The starting design is a 70-residue helical minibinder that rests its first and third helices against the ribosomal silencing factor RsfS from Dictyoglomus.

Target sequence: MNFLESKEKALRIARIVLEKKAENVIIIDVSQIPGLTDYLVICTGLTNTQRKAIQRSVEEEMEKLGFTPRGIEGREGTGWTLLDYYDLIVHIFSPRAREFYDLESLYENVPKITEF

Starting design: MTEEELKEKERRIRKIKRFIKNAKEYINRFEKEMREQGVTQEEYEKSYPYIAMKHMLQYGENSLKAVEAL

The two are predicted to dock like this:
Amino acid sequence: MNFLESKEKALRIARIVLEKKAENVIIIDVSQIPGLTDYLVICTGLTNTQRKAIQRSVEEEMEKLGFTPRGIEGREGTGWTLLDYYDLIVHIFSPRAREFYDLESLYENVPKITEF
Amino acid sequence: MTEEELKEKERRIRKIKRFIKNAKEYINRFEKEMREQGVTQEEYEKSYPYIAMKHMLQYGENSLKAVEAL
């Protein structure tokens, strides 16, 4: 697998979630950090219905591209959904959950992509 | 270390500690729910949600140690 494929997946998914009106979409390049993945796409959906629509759109796009998730987590009431596609993890937060968990604080010194 | 650098260090420490606390609570709730469903510890520790959250928690804890060591 080449690095353009992973970054291109992240860019494609960021555009998909934007089309579904997700807010505050960022890509974090964690490819230089030992861990589960190479890229994070983080976004906010204002309502539970919107977050589910964002999730479905990501799943549909990835399935069309031939990718199967390693896992999906979205426990009821947390406002935090994640979709793991191995070299890309998508985090979909409610506004409250994004502030509450502040996942981004772990990655303050890590390259980010905010235009796509 | 300047006063501004110390304030920034303290801000980062507070944020990382908050993530760690909240991630631990997420994991504890997950574990409780699994036990209530009859899922053994061996089973849920191999599940994707557990592995993912434990990995992020470990990364947060390592980050905290790094910032505190300055």

Helix 1 of the binder runs along the target's F100, Y101, L103 and L106, with salt bridges to target E108 at one end and R75 at the other. Helix 3 stretches from the target's strands, around E73, W80 and D84, to its I33 and Y107. All structures and outcomes here are computed predictions, and none has been tested in the laboratory. Each trial makes one replacement in the incumbent, meaning the best design so far, and is compared with it.

## Trial 1: Y48R

Binder Y48, on helix 3, lies against target R70, G71, L82 and D84 and hydrogen bonds to D84. What does Y48R do?

Prediction: The variant ranks far higher and becomes the incumbent. R48 forms a salt bridge with target D84, which probably outweighs its closeness to the positive R70. Binder R12 also gains hydrogen bonds to the target backbone at S105 and L106.

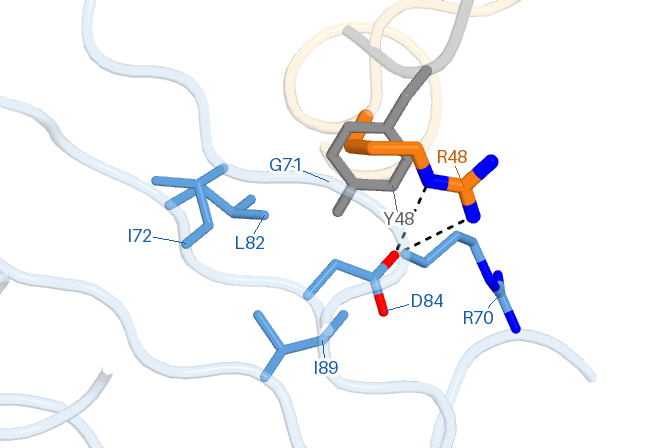
Y48R near target R70, L82 and D84, with the old side chain gray, the new one orange and target residues blue. These views use one predicted model apiece and draw its polar contacts as dashes; the discussion ignores those that don't recur across predictions.

## Trial 2: N22Y

On helix 1, binder N22 touches target F100 and hydrogen bonds to its backbone. How does N22Y fare?

Prediction: It ranks far lower, and the binder cannot be placed reliably. Tyrosine is probably too large here and cannot reproduce the short amide's backbone bond.

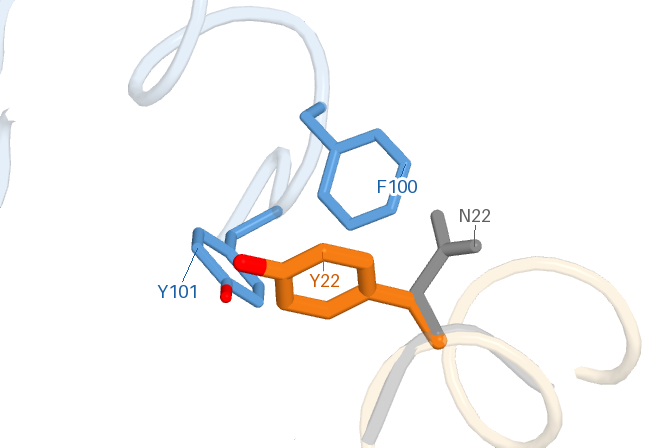
N22Y, overlaid on the incumbent's pose, beside target F100 and Y101.

## Trial 3: Y59T

Binder Y59, on helix 3, nestles among target I33, L106 and Y107. What follows from Y59T?

Prediction: Predicted binding is much weaker, with no dependable bound structure. A small threonine probably cannot span the hydrophobic patch that the ring covers.

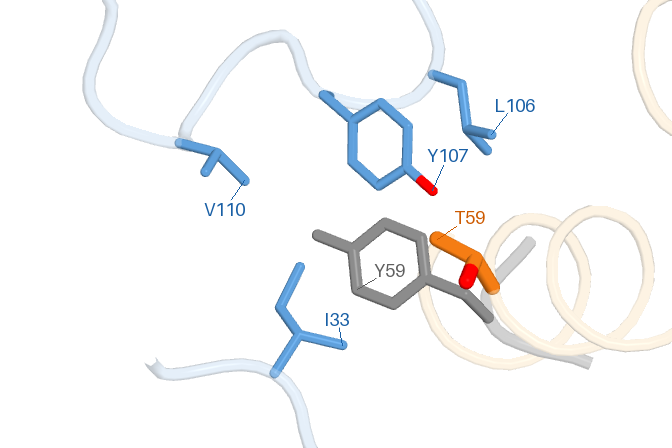
Y59T, overlaid on the incumbent's pose, with target I33, L106 and Y107.

## Trial 4: E33I

Binder E33, late in helix 1, makes a salt bridge with target R75. What is the effect of E33I?

Prediction: The replacement is computed to be strongly unfavorable, and the binder's placement becomes uncertain. Isoleucine cannot pair with arginine's charge, which suggests that the bridge anchors this end of the helix.

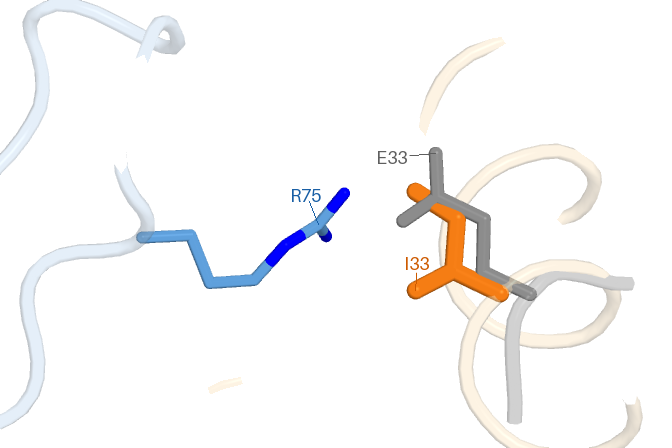
E33I, overlaid on the incumbent's pose, near target R75.

## Trial 5: E25I

Binder E25, on helix 1, only grazes target F100. Where does E25I rank?

Prediction: It ranks higher and joins R48 in the incumbent. I25 settles against target F100, and a nonpolar side chain presumably suits that ring better than a carboxylate does.

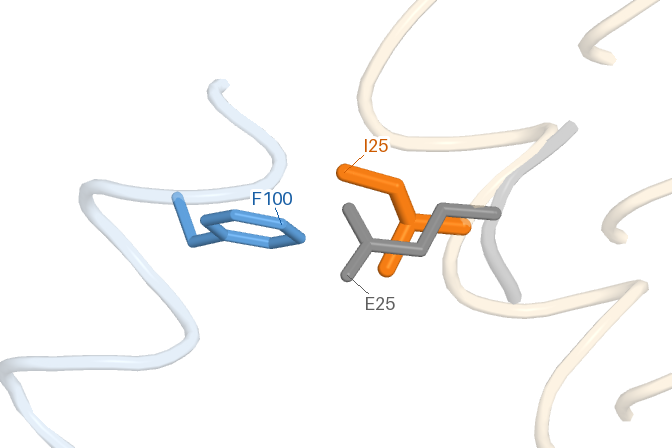
E25I beside target F100.

## Trial 6: M53R

Binder M53, on helix 3, leans on target W80 and Y101. What happens with M53R?

Prediction: Predicted affinity is far lower. R53 forms a salt bridge with target E73, bonds to the W80 backbone and touches W80 and L82. However, the binder shifts, and its R12 loses contact with target S105 and E108, although its K15 picks up E108. Accommodating a charge at this aromatic site seems to cost more than the new bonds return.

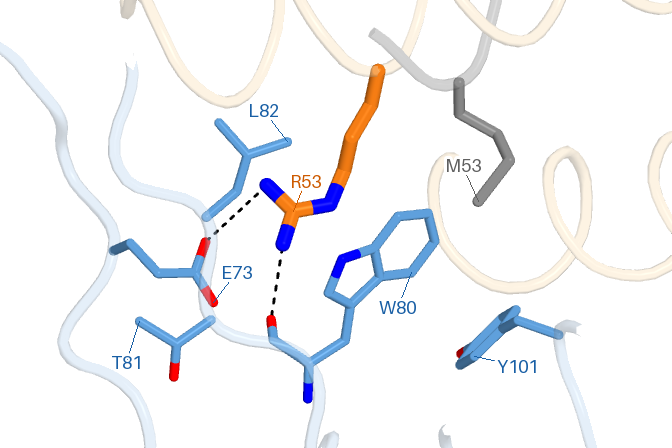
M53R among target E73, W80, L82 and Y101.

## Trial 7: R48W

Binder R48 contacts target R70 and G71 and pairs with D84. How does R48W compare?

Prediction: It ranks far below the incumbent. Tryptophan spreads over target R70 through E73, plus L82 and D84, but makes no salt bridge. With tyrosine also trailing arginine, charge pairing appears to matter more here than aromatic surface.

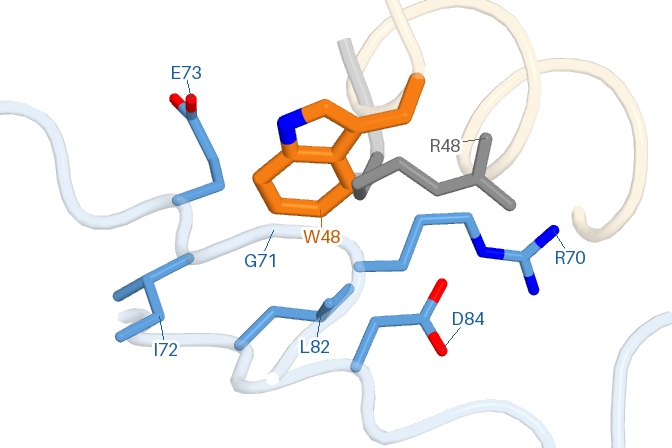
R48W with target R70, E73, L82 and D84.

## Trial 8: R11M

Early in helix 1, binder R11 forms a salt bridge with target E108. What does R11M do?

Prediction: Predicted affinity is about the same. M11 has no lasting contact with the target, but binder K15 now pairs with target E108 and may compensate. The incumbent keeps R11.

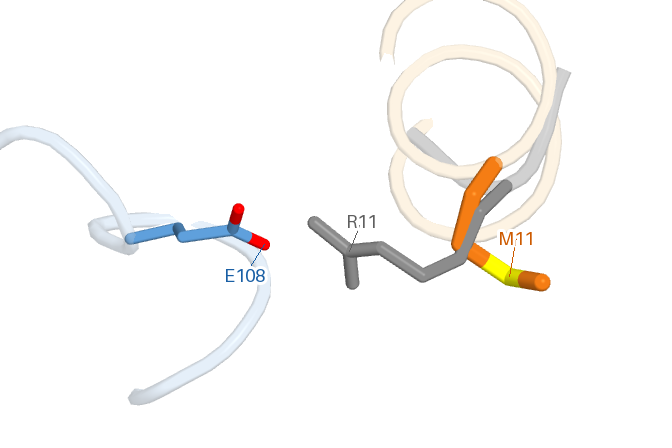
R11M near target E108.

## Trial 9: N22L

Binder N22 offers its amide to the backbone of target F100. What comes of N22L?

Prediction: Predicted binding is far weaker, and no convincing bound arrangement emerges. Leucine is close to asparagine in size but its side chain cannot hydrogen bond, so the missing bond is a likelier cause than bulk alone.

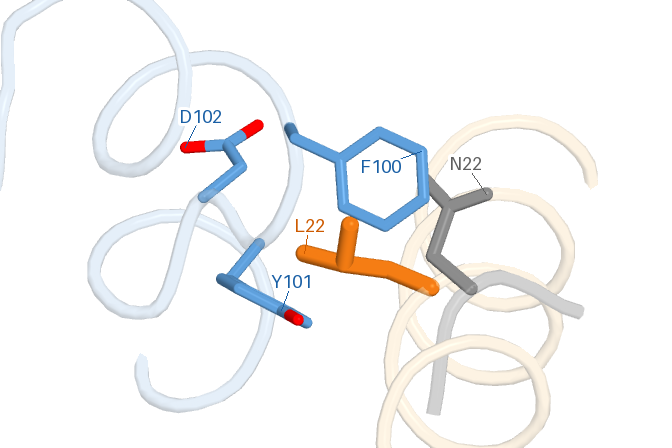
N22L, overlaid on the incumbent's pose, with target F100, Y101 and D102.

## Trial 10: R11K

Binder R11 still pairs with target E108. How does R11K, which retains the positive charge, fare?

Prediction: The ranking is essentially unchanged, and R11 stays. Like methionine, lysine finds no steady partner on the target, so this particular salt bridge seems dispensable.

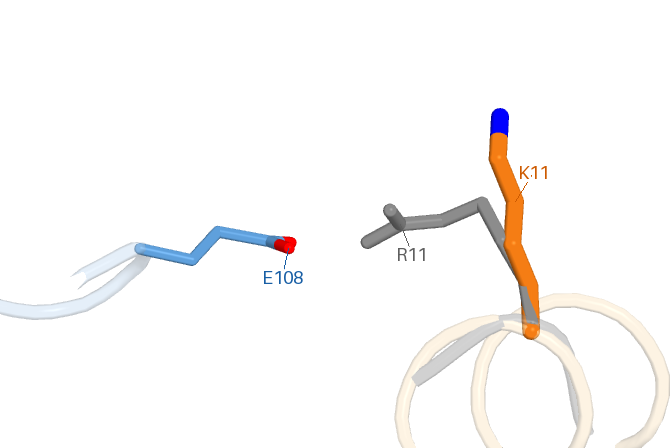
R11K near target E108.

## Trial 11: N22F

Binder N22 both touches target F100 and bonds to its backbone. What is the result of N22F?

Prediction: It is computed to be highly unfavorable, leaving the binding mode unresolved. Phenylalanine, leucine and tyrosine all lack the amide, which points to a need for a small, precisely placed hydrogen bond donor.

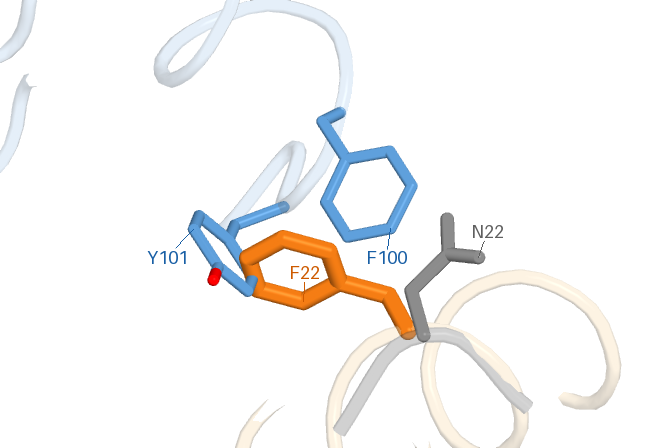
N22F, overlaid on the incumbent's pose, beside target F100 and Y101.

## Trial 12: Y59I

The ring of binder Y59 covers target I33, L106 and Y107. Where does Y59I rank?

Prediction: It ranks much lower. Isoleucine loses target I33 and merely brushes L106 and Y107. Hydrophobic character without tyrosine's reach is apparently insufficient.

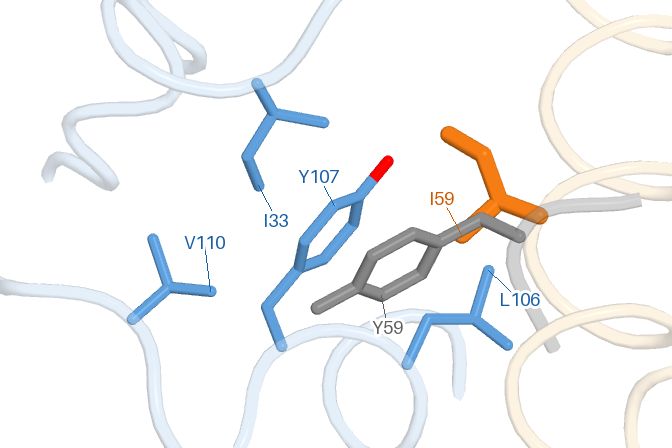
Y59I with target I33, L106 and Y107.

## Trial 13: I25F

Binder I25 rests against target F100. What happens with I25F?

Prediction: Predicted affinity is lower. F25 also lies against target F100, so the contacts do not explain the difference. The more compact isoleucine may simply fit better.

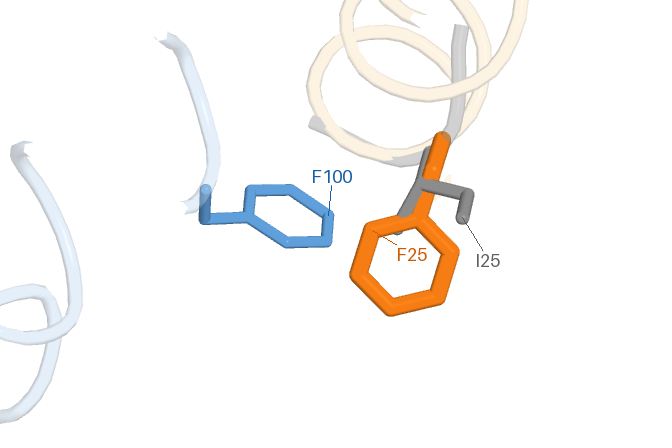
I25F beside target F100.

## Trial 14: Y59F

Binder Y59 meets target I33, L106 and Y107. What is the effect of Y59F, which removes its hydroxyl?

Prediction: Predicted binding is much weaker, although F59 touches the same residues. Elsewhere, binder R12, S47 and P49 lose contacts with target S105, E73 and W80, respectively. The hydroxyl seems to matter, but it has no evident hydrogen bond partner, and the local contacts leave its role unexplained.

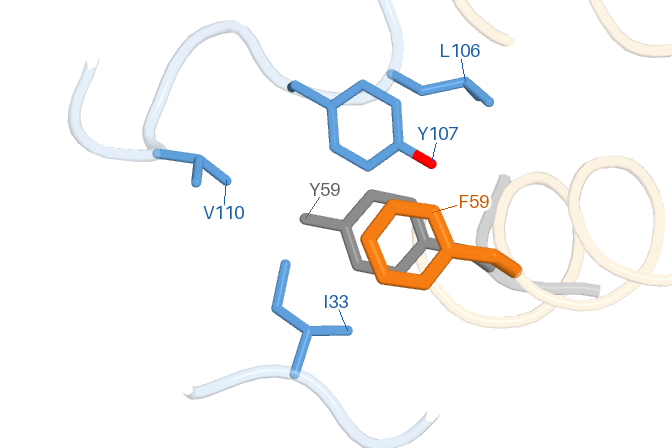
Y59F with target I33, L106 and Y107.

## Trial 15: S47I

In the loop before helix 3, binder S47 hydrogen bonds to target E73. How does S47I compare?

Prediction: The replacement is computed to be unfavorable. I47 touches target E73 without bonding to it, and binder I51 loses contact with target L36. The carboxylate probably prefers a hydroxyl to a hydrocarbon neighbor.

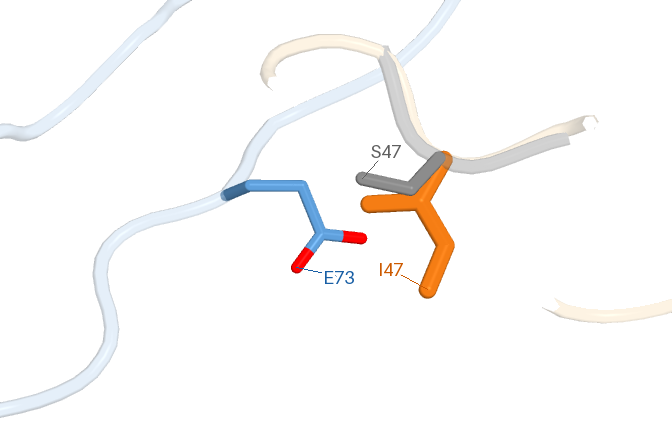
S47I beside target E73.

## Trial 16: K15D

Binder K15, on helix 1, lies against target S105. What follows from K15D?

Prediction: The variant ranks far lower and has no trustworthy position on the target. Aspartate is shorter than lysine, and its negative charge may be repelled by the target's nearby D102 and E108.

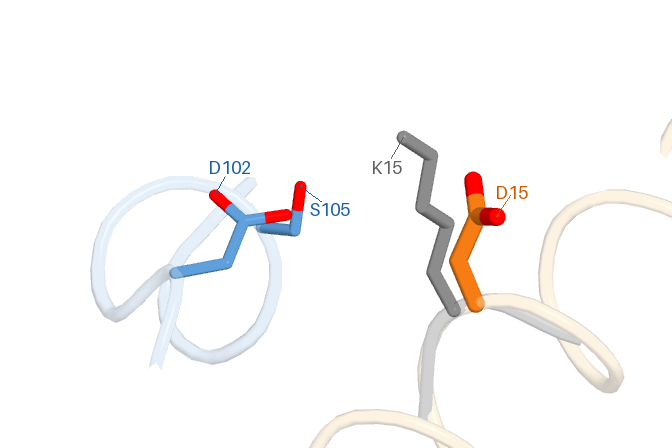
K15D, overlaid on the incumbent's pose, near target D102 and S105.

## Trial 17: P49Q

Near the start of helix 3, binder P49 touches target E73, W80 and L82. What does P49Q do?

Prediction: Predicted binding is stronger, and the variant becomes the incumbent. Q49 keeps those contacts and hydrogen bonds to the target backbone at E73 and W80, while the binder backbone at positions 48 and 49 bonds to target E73. Proline has neither a backbone NH nor a polar side chain, so glutamine plausibly satisfies groups that proline cannot.

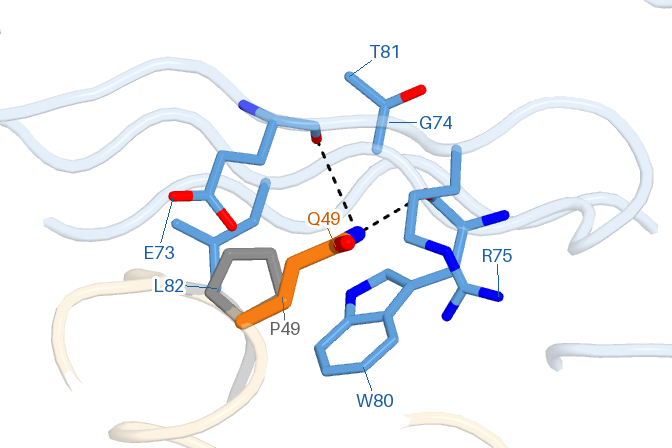
P49Q among target E73, W80 and L82.

## The final design

The best design overall carries Y48R, E25I and P49Q, and it ranks far higher than the start.

Final sequence: MTEEELKEKERRIRKIKRFIKNAKIYINRFEKEMREQGVTQEEYEKSRQYIAMKHMLQYGENSLKAVEAL

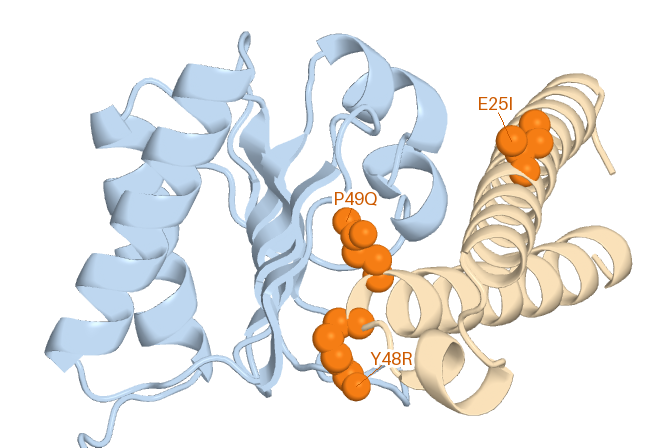
The whole final complex, with the target pale blue, the binder pale orange and the side chains that differ from the start as orange spheres.

Along the target's strands, the predictions favor well-placed polar groups on the binder: arginine at 48 to pair with target D84, serine at 47 to bond to E73, and glutamine at 49 to reach the target backbone. On helix 1, they favor asparagine at 22 for the backbone of target F100, glutamate at 33 opposite target R75, and lysine over aspartate at 15. Binder position 11 is tolerant, accepting methionine or lysine.

On the target's nonpolar surfaces, the predictions favor isoleucine at binder position 25 against F100, methionine at 53 against W80 and Y101, and specifically tyrosine at 59 against I33, L106 and Y107. They disfavor aromatic rings at 48, phenylalanine at 25, arginine at 53, any trimming of Y59, and hydrophobic side chains in place of the polar ones at 22, 33 and 47.